Interviewer: Let's start with Y36, the only aromatic side chain at this site. What surrounds it?

Designer: Mostly leucines, isoleucines and charged residues, on the helices of the target, a valyl-tRNA synthetase tRNA-binding arm domain-containing protein from Candidatus Pacearchaeota. The structures and the binding outcomes we discuss are all computed by a model, not measured.

Interviewer: Here are the two chains.
Target: MMEYVKLSHSEEIFGQKNLLSSQIDCLNLVKKFGEYNKIRQQETAAKILLKRKVAEALDELKILEKLMPKVKNESNENNEIDKPAQKKRQSLELEIEEIRRKIERLQ
Starting binder: KDKKFIRLFKIFNKIKPILIQKLKIAIKRLKKEGDEEKVEKIEKVFKKILKKFFEIDELFEKILKIQKKIEKIK

Computed backbone of the complex, before any changes:
């Protein structure tokens, strides 16, 4: 009789302790999940802004390329020295297009 | 994973020095030819582009910091 009541009371306290521990664990998980979601939202917002700023910069680059004087590669120039300048222009255009493709796929 | 983002950052950083070198040469030639109006136009657009590049660099760094924080949480 007395031992049965003791075990029942001890089991009740143990159960309450386990429930409180589980509640604390759940609250900690909710807190961590909230922090993760907040930081993820910040990442998404920053990537959207980056995408817009890169597109604007690339558009300004195209305007600038039209304003720059043409480095003449007329057929009258049989000079191999112009090859590095020609490669630089092609490399810039290729890099611009590569950035456009990658920024569109970012996310 | 952020592999694609790091590659984008590296490609973007390659454009900056190429553009600066081309502009230096172009501005030098136009100044020698006395076309100051065209030089002024080019410099105006270039300053705009440099401001955009600075903002983009700051955003790249901000995103990289955010991605490190995300990795630390999980």
């Amino acid at each position: 009789m007395m031992e049965y009541v003791k075990l029942s009371h001890s089991e009740e306290i143990f159960g309450q302790k386990n429930l409180l521990s589980s509640q604390i664990d759940c609250l900690n998980l909710v807190k961590k999940f909230g922090e993760y979601n907040k930081i993820r939202q910040q990442e998404t917002a920053a990537k959207i802004l980056l995408k817009r700023k890169v597109a604007e910069a690339l558009d300004e680059l195209k305007i600038l390329e039209k304003l720059m004087p043409k480095v003449k590669n007329e057929s009258n120039e049989n000079n191999e020295i112009d090859k590095p300048a020609q490669k630089k222009r092609q490399s810039l255009e290729l890099e611009i297009e590569e950035i456009r493709r990658k920024i569109e796929r970012l996310q | 994973k952020d592999k694609k983002f790091i590659r984008l950052f590296k490609i973007f950083n390659k454009i900056k020095p190429i553009l600066i070198q081309k502009l230096k040469i172009a501005i030098k030639r136009l100044k020698k030819e006395g076309d100051e109006e065209k030089v002024e136009k080019i410099e105006k657009v270039f300053k705009k582009i440099l401001k955009k590049f600075f903002e983009i660099d700051e955003l790249f760094e901000k995103i990289l910091k955010i991605q490190k924080k995300i990795e630390k949480i999980k």
All mutations are in the binder. Which parts of it face the target?

Designer: Two helices. Positions 4 to 30 lie in helix 1 and 38 to 73 in helix 2. The starting design is our first baseline.

Interviewer: The first design carries A26M, K38R, L59F and F60I. In the baseline, A26 packs against the target's P69, K38 only grazes L67, L59 covers L49, L50 and K53, and F60 sits on L50. What happens?

Designer: It is predicted to bind much more weakly, so the baseline stays. M26 moves to the target's M68, R38 comes near K70, a like charge, F59 swaps K53 for A46, and I60 keeps L50. Repulsion at K70 may contribute, but four mutations came together and none can be singled out.

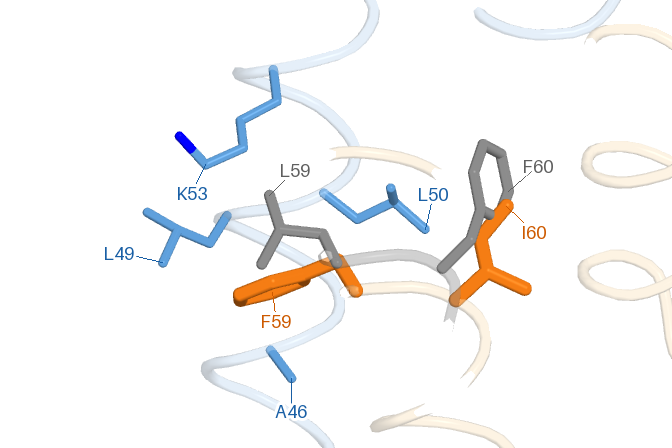
L59F and F60I beside the target's A46, L49, L50 and K53, with the old side chains gray, the new ones orange and the target's blue. The close-ups each come from a single predicted structure, whose polar contacts are dashed; the text goes by what most predictions agree on, which may be fewer bonds.

Interviewer: Next come I42M, F60E and I73V. I42 packs on the target's L64, L67 and M68, F60 on L50, and I73 on Y36.

Designer: No real change is predicted, and the baseline stays. All three new residues keep their old partners. M42 is still greasy, which probably suits that patch.

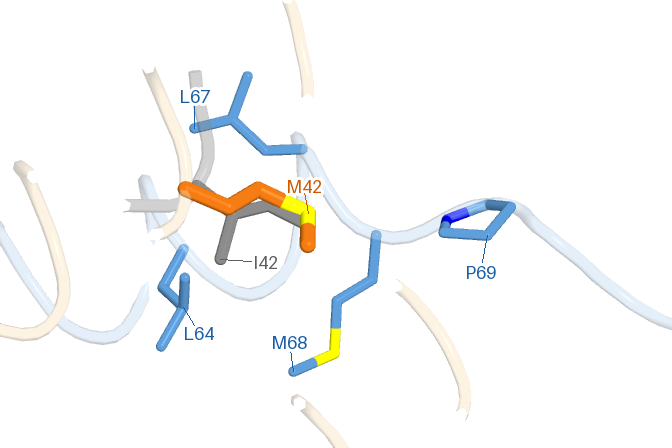
I42M near the target's L64, L67, M68 and P69.

Interviewer: Now larger rings: F5W, I18Y, L23W and I73W. F5 touches the target's L50 and L106, I18 touches L92, L23 touches L64, and I73 touches Y36.

Designer: Binding is expected to stay level, so nothing carries forward. W5 adds K47, and W73 spreads over K32, E35, Y36 and I39 on the target. Y18 holds L92, but W23 has no steady contact. Gains and losses may roughly cancel.

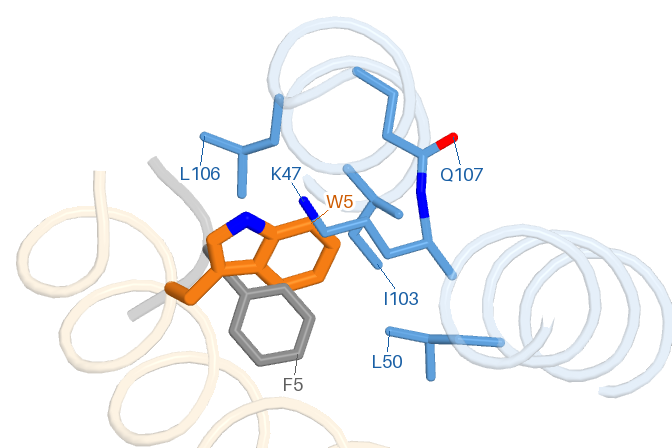
F5W near the target's K47, L50, I103, L106 and Q107.

Interviewer: The next design has K41G, K48L, I56V and Q67L. K41 and K48 graze the target's L67 and E60, I56 packs on K53 and V54, and Q67 hydrogen-bonds to E43.

Designer: This one is predicted to weaken binding; the baseline holds. G41 loses its contact, L48 still only grazes E60, and V56 keeps both partners. L67 rests on E43 but cannot hydrogen-bond through its side chain, a possible part of the cost.

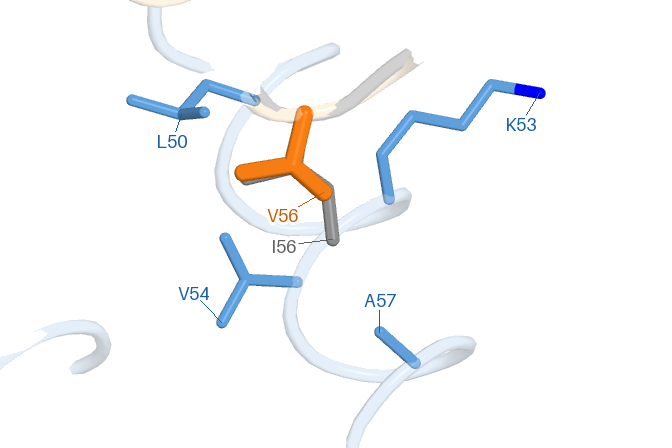
I56V near the target's L50, K53, V54 and A57.

Interviewer: What about F5V, L8W, K14R and K41I? F5 packs on the target's L50 and L106, L8 on I99, K102 and I103, K14 forms a salt bridge with E95, and K41 grazes L67.

Designer: The set is expected to hurt, and the baseline remains. V5 only brushes the target's K47 and L106, W8 drops I99, R14 barely reaches E95, and I41 still grazes L67. Valine is smaller than phenylalanine, so lost coverage at position 5 is one plausible factor.

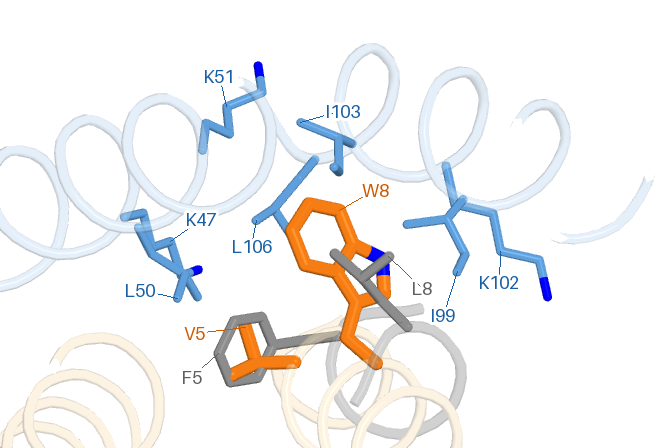
F5V and L8W near the target's K47, L50, K51, I99, K102, I103 and L106.

Interviewer: Then F5M, I18K, K22R and K68E. F5 covers the target's L50 and L106, I18 covers L92, K22 lies against R89 despite the like charge, and K68 touches nothing steadily.

Designer: The prediction barely moves, so the baseline stays. M5 keeps only L106, K18 still packs on L92, R22 shifts from R89 to L92, and E68 remains free of the target. Lysine's long carbon chain may explain why position 18 accepts it.

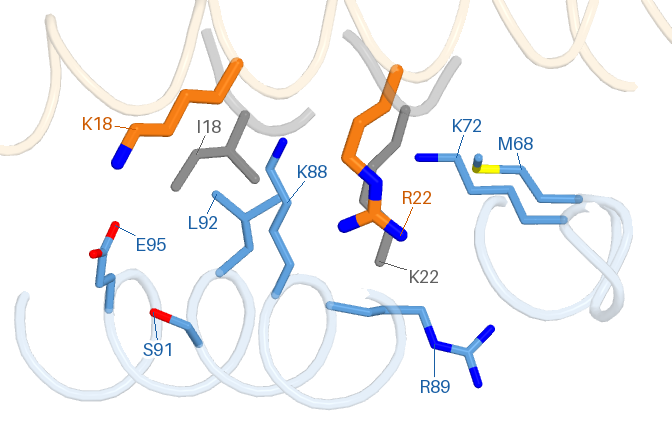
I18K and K22R near the target's M68, K72, K88, R89, S91, L92 and E95.

Interviewer: K22R returns, with L30F and L59K. K22 sits on the target's R89, L30 on P69, and L59 on L49, L50 and K53.

Designer: It is predicted to bind more weakly than the baseline, which is kept. R22 packs on the target's L92 with R89's like charge nearby, F30 stays on P69, and K59 loses L49. A lysine beside the target's K53 probably suits this spot poorly, though the three mutations are not separated.

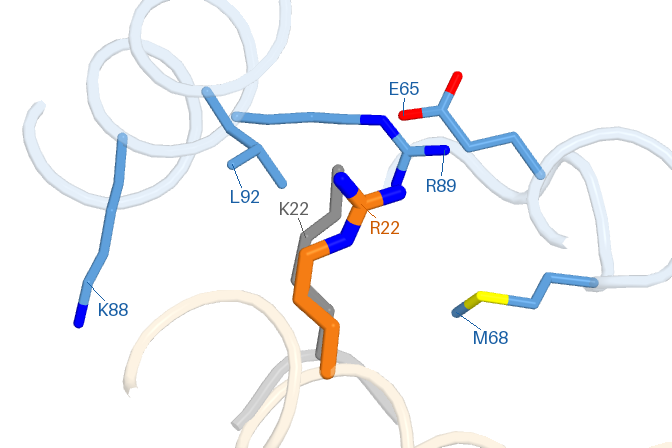
K22R near the target's E65, M68, K88, R89 and L92.

Interviewer: And L8A, F60D, I63V and I73V? L8 packs on the target's I99, K102 and I103, F60 on L50, I63 on A46, K47 and L50, and I73 on Y36.

Designer: Weaker binding is predicted, so none carries forward. A8 merely brushes V54, D60 barely meets L50, V63 gives up L50, and V73 keeps Y36. Smaller greasy side chains cover less of the target, a likely contributor.

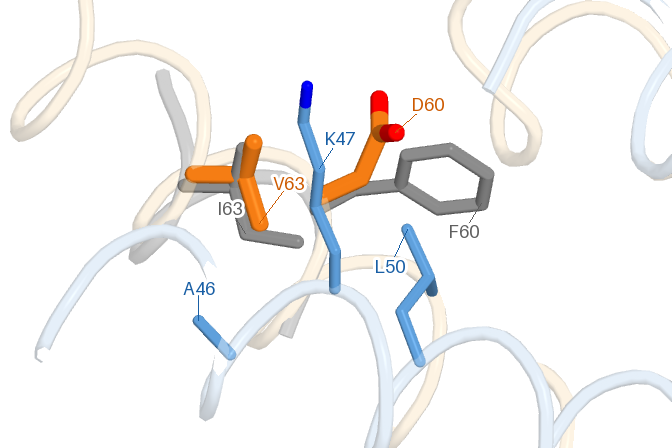
F60D and I63V near the target's A46, K47 and L50.

Interviewer: The next design combines F5I, L8F, I42R and Q67L. F5 touches the target's L50 and L106, L8 touches I99, K102 and I103, I42 touches L64, L67 and M68, and Q67 hydrogen-bonds to E43.

Designer: It is expected to hurt; the baseline stays. I5 adds K47, and F8 trades K102 for V54. R42 keeps its three partners and hydrogen-bonds to the backbone of L67, while L67 on the binder barely touches E43. Placing a charge in the greasy patch around position 42 may be costly.

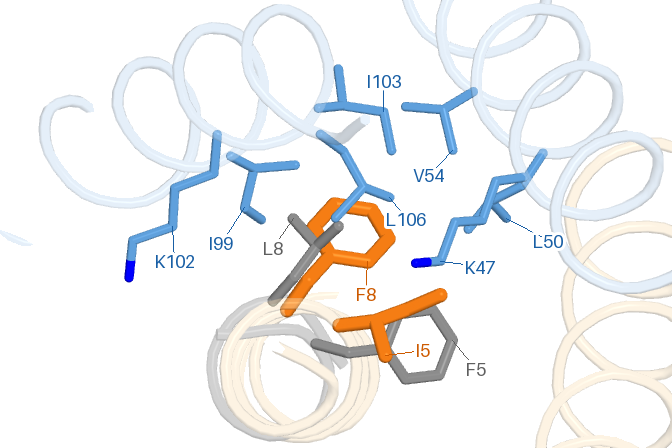
F5I and L8F near the target's K47, L50, V54, I99, K102, I103 and L106.

Interviewer: How about K14L, I18G, A26F and K52V? K14 bridges to the target's E95, I18 packs on L92, A26 on P69, and K52 on E56 and A57, with a salt bridge to E56 and K53's like charge close by.

Designer: The two designs are predicted to be about equal, so the baseline is unchanged. L14 and G18 have no steady contact, F26 moves to M68, and V52 still packs on E56 and A57. The contacts don't explain why those losses cost so little.

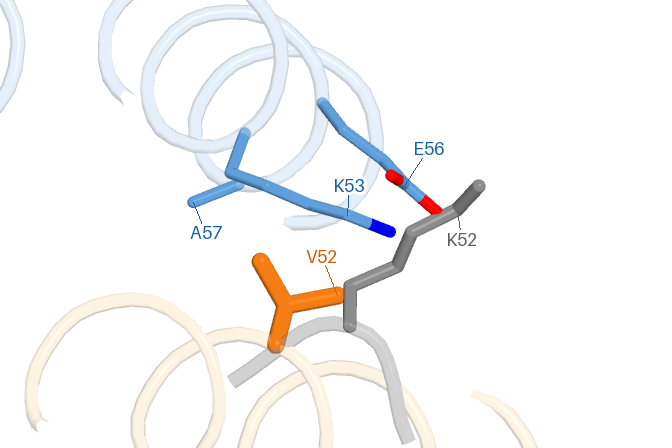
K52V near the target's K53, E56 and A57.

Interviewer: Then F5M, I42W, I49R and Q67N. F5 meets the target's L50 and L106, I42 meets L64, L67 and M68, I49 meets E60, L61 and L64, and Q67 hydrogen-bonds to E43.

Designer: Binding is predicted to weaken sharply, and the baseline stands. The whole pose shifts. M5 packs on K47 and L50, W42 adds P69, R49 gains a salt bridge with E60 but loses the two leucines, and N67 barely touches E43. Tryptophan's bulk at 42 may be hard to fit, but the cause isn't isolated.

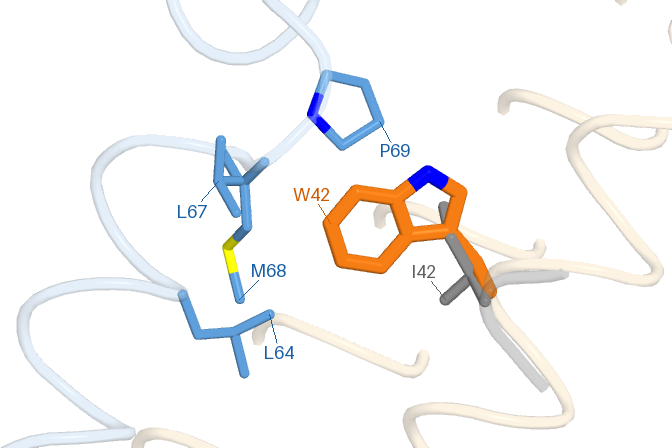
I42W near the target's L64, L67, M68 and P69, with the old binder laid onto the new pose.

Interviewer: Now I11R, F12Y, L19I and I66L. I11 packs on the target's I99 and K102, F12 on I99, L19 on L61, and I66 on Q42 and E43.

Designer: This design is predicted to bind more tightly. It becomes the baseline, and all four mutations carry forward. R11 forms a salt bridge with the target's E95, although K102's like charge is near. Y12 barely touches I99, I19 moves to L92 and I96, and L66 adds I39. The new charge pair at E95 is a reasonable partial explanation, even though K14 loses its own bridge there.

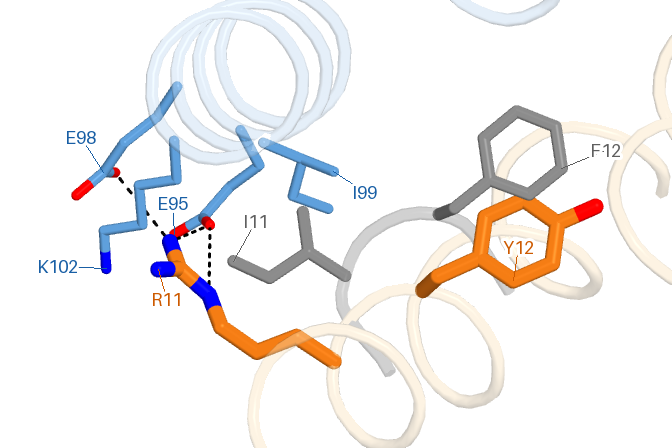
I11R and F12Y near the target's E95, E98, I99 and K102.

Interviewer: On that new baseline, I18L, K38L and I49L. I18 packs on the target's L92, K38 grazes L67 and P69, and I49 covers E60, L61 and L64.

Designer: There is no meaningful shift in the prediction, so the baseline stays. L18 and L38 keep their partners, while L49 exchanges L64 for A57. Isoleucine and leucine are similar in size and greasiness, which fits the result.

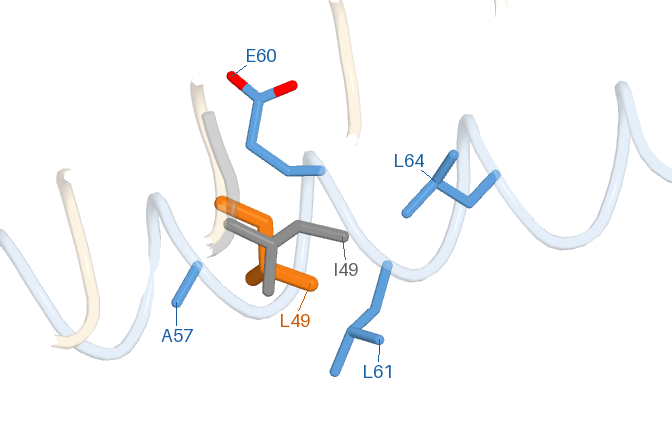
I49L near the target's A57, E60, L61 and L64.

Interviewer: What do L8I, K41L, V45Y and I63D do? L8 packs on the target's I99, K102 and I103, K41 grazes L67, V45 packs on E60, I63 and L64, and I63 on A46, K47 and L50.

Designer: The predicted loss is large, and the baseline is kept. The model settles on no reliable pose, so new contacts can't be assigned. An acid at position 63, among A46 and L50, is one suspect, but nothing here isolates it.

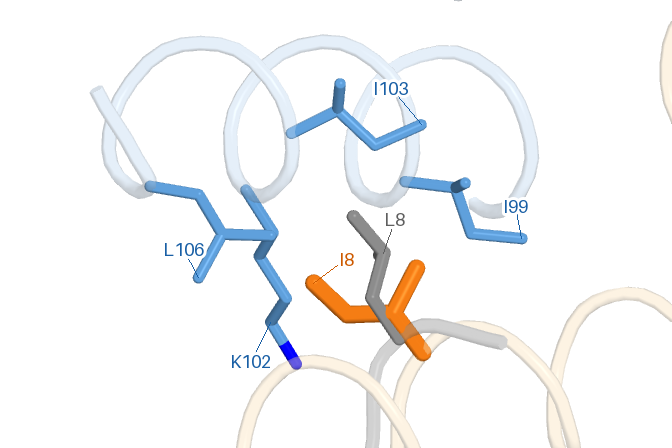
L8I near the target's I99, K102, I103 and L106.

Interviewer: L8I comes back with I27Y, V45E and I56Q. L8 and V45 have the partners I just listed, I27 grazes the target's M68, and I56 packs on L50, K53 and V54.

Designer: Binding is predicted to hold steady, and the baseline doesn't change. I8 touches K102 and L106, Y27 still grazes M68, and E45 sits near E60, a like charge. Q56 keeps its packing and hydrogen-bonds to the backbone of K53. Elsewhere, the binder's D2 gains salt bridges with R40 and K47, which may offset some losses.

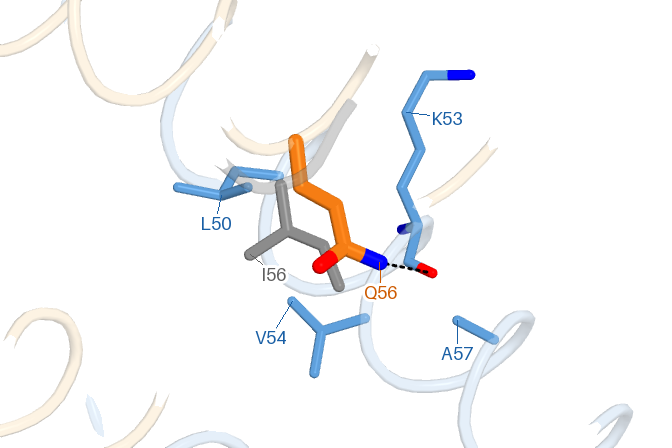
I56Q near the target's L50, K53, V54 and A57.

Interviewer: Next, R29I, K38N, I49L and E55D. R29 has no steady contact, K38 grazes the target's L67 and P69, I49 packs on E60, L61 and L64, and E55 forms a salt bridge with K53.

Designer: Little separates it from the baseline, which stays. I29 and N38 have no steady contact, and L49 touches A57 and E60. D55 keeps the bridge to K53; both acids carry the charge that lysine attracts.

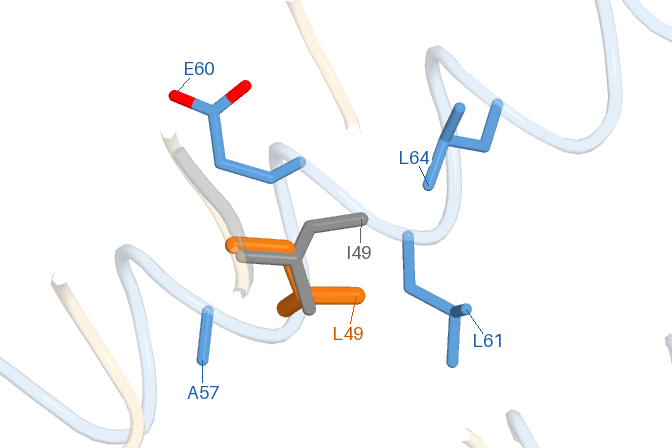
I49L near the target's A57, E60, L61 and L64.

Interviewer: Then K22E, A26T and K52L. K22 packs on the target's R89 and L92, A26 on M68, and K52 on E56 and A57, with a salt bridge to E56 and K53's like charge nearby.

Designer: The combination is expected to help. It becomes the baseline, carrying all three mutations. E22 forms a salt bridge with the target's K88, T26 keeps M68 and hydrogen-bonds to R89, and L52 packs on E56, A57 and E60. Swapping a positive charge for a negative one beside K88 and R89 likely contributes, but the shares are unknown.

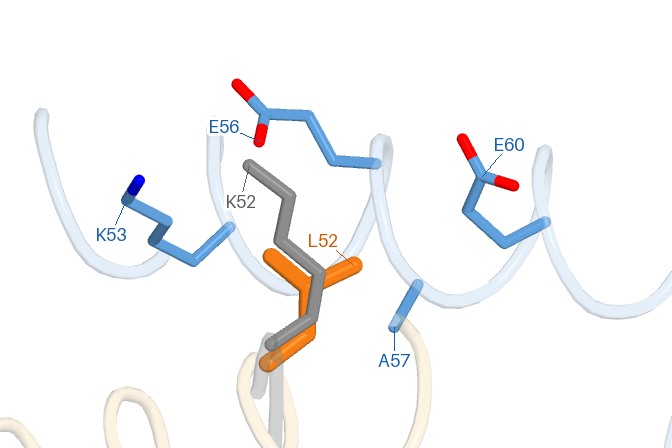
K52L near the target's K53, E56, A57 and E60.

Interviewer: From there, L23V, R29L and E55L. L23 packs on the target's L64, R29 now bridges to D82, and E55 bridges to K53.

Designer: It is predicted to weaken binding, so the baseline holds. V23 stays on L64, L29 loses contact, and L55 packs on K53 without the bridge. Losing two charge pairs is a likely reason, though L23V changes too.

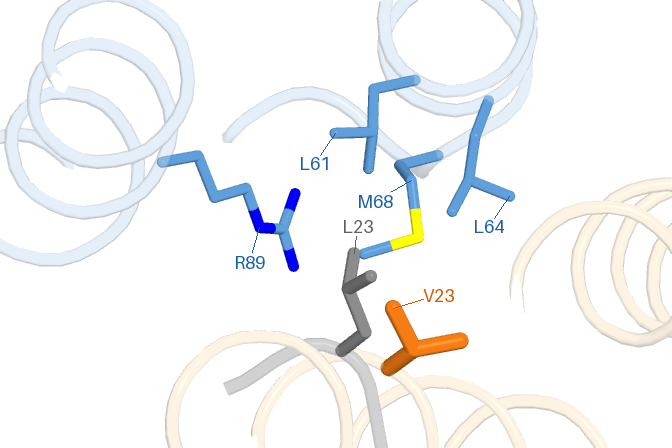
L23V near the target's L61, L64, M68 and R89.

Interviewer: So which design is the overall best?

Designer: The one with I11R, F12Y, L19I, I66L, K22E, A26T and K52L, which is predicted to bind more tightly than the starting design.
Final binder: KDKKFIRLFKRYNKIKPIIIQELKITIKRLKKEGDEEKVEKIEKVFKKILKLFFEIDELFEKILKLQKKIEKIK

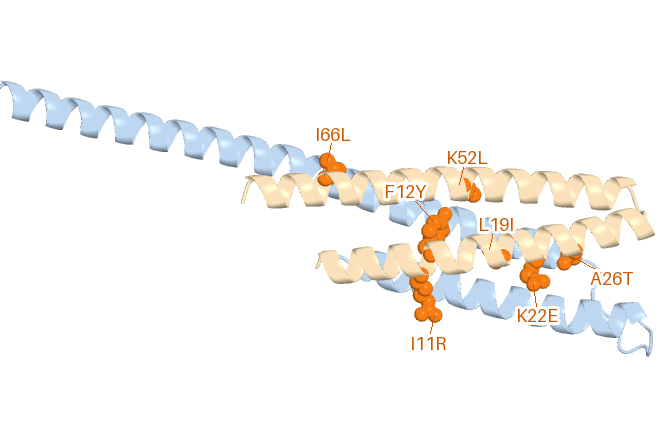
The whole final complex, with the target pale blue, the binder pale orange and the side chains that differ from the start as orange spheres.

Interviewer: What does this target want from a binder?

Designer: The predictions favor greasy side chains along both helices. On helix 2, keep leucine at 59 and isoleucine at 63, over the target's A46 to K53 stretch; every replacement tried there came in a weaker set. Position 42 accepts isoleucine or methionine, while the sets with arginine or tryptophan fared worse. At 49, isoleucine and leucine look equivalent. On helix 1, leucine at 8 is a sound choice: isoleucine held level once, but alanine, phenylalanine and tryptophan appeared only in weaker sets.

Charges should be matched. The favored pairs are R11 with the target's E95, E22 with K88, R29 with D82 and an acid at 55 with K53. Q67 is worth keeping for its hydrogen bond to E43, since leucine and asparagine there came only in weaker sets. Positions 18 and 73 look tolerant.

Avoid lysine at 59 beside K53, an acid at 63, and trimming several contact residues at once. Most of these mutations were tried in groups, so treat each lesson as a lead to test singly.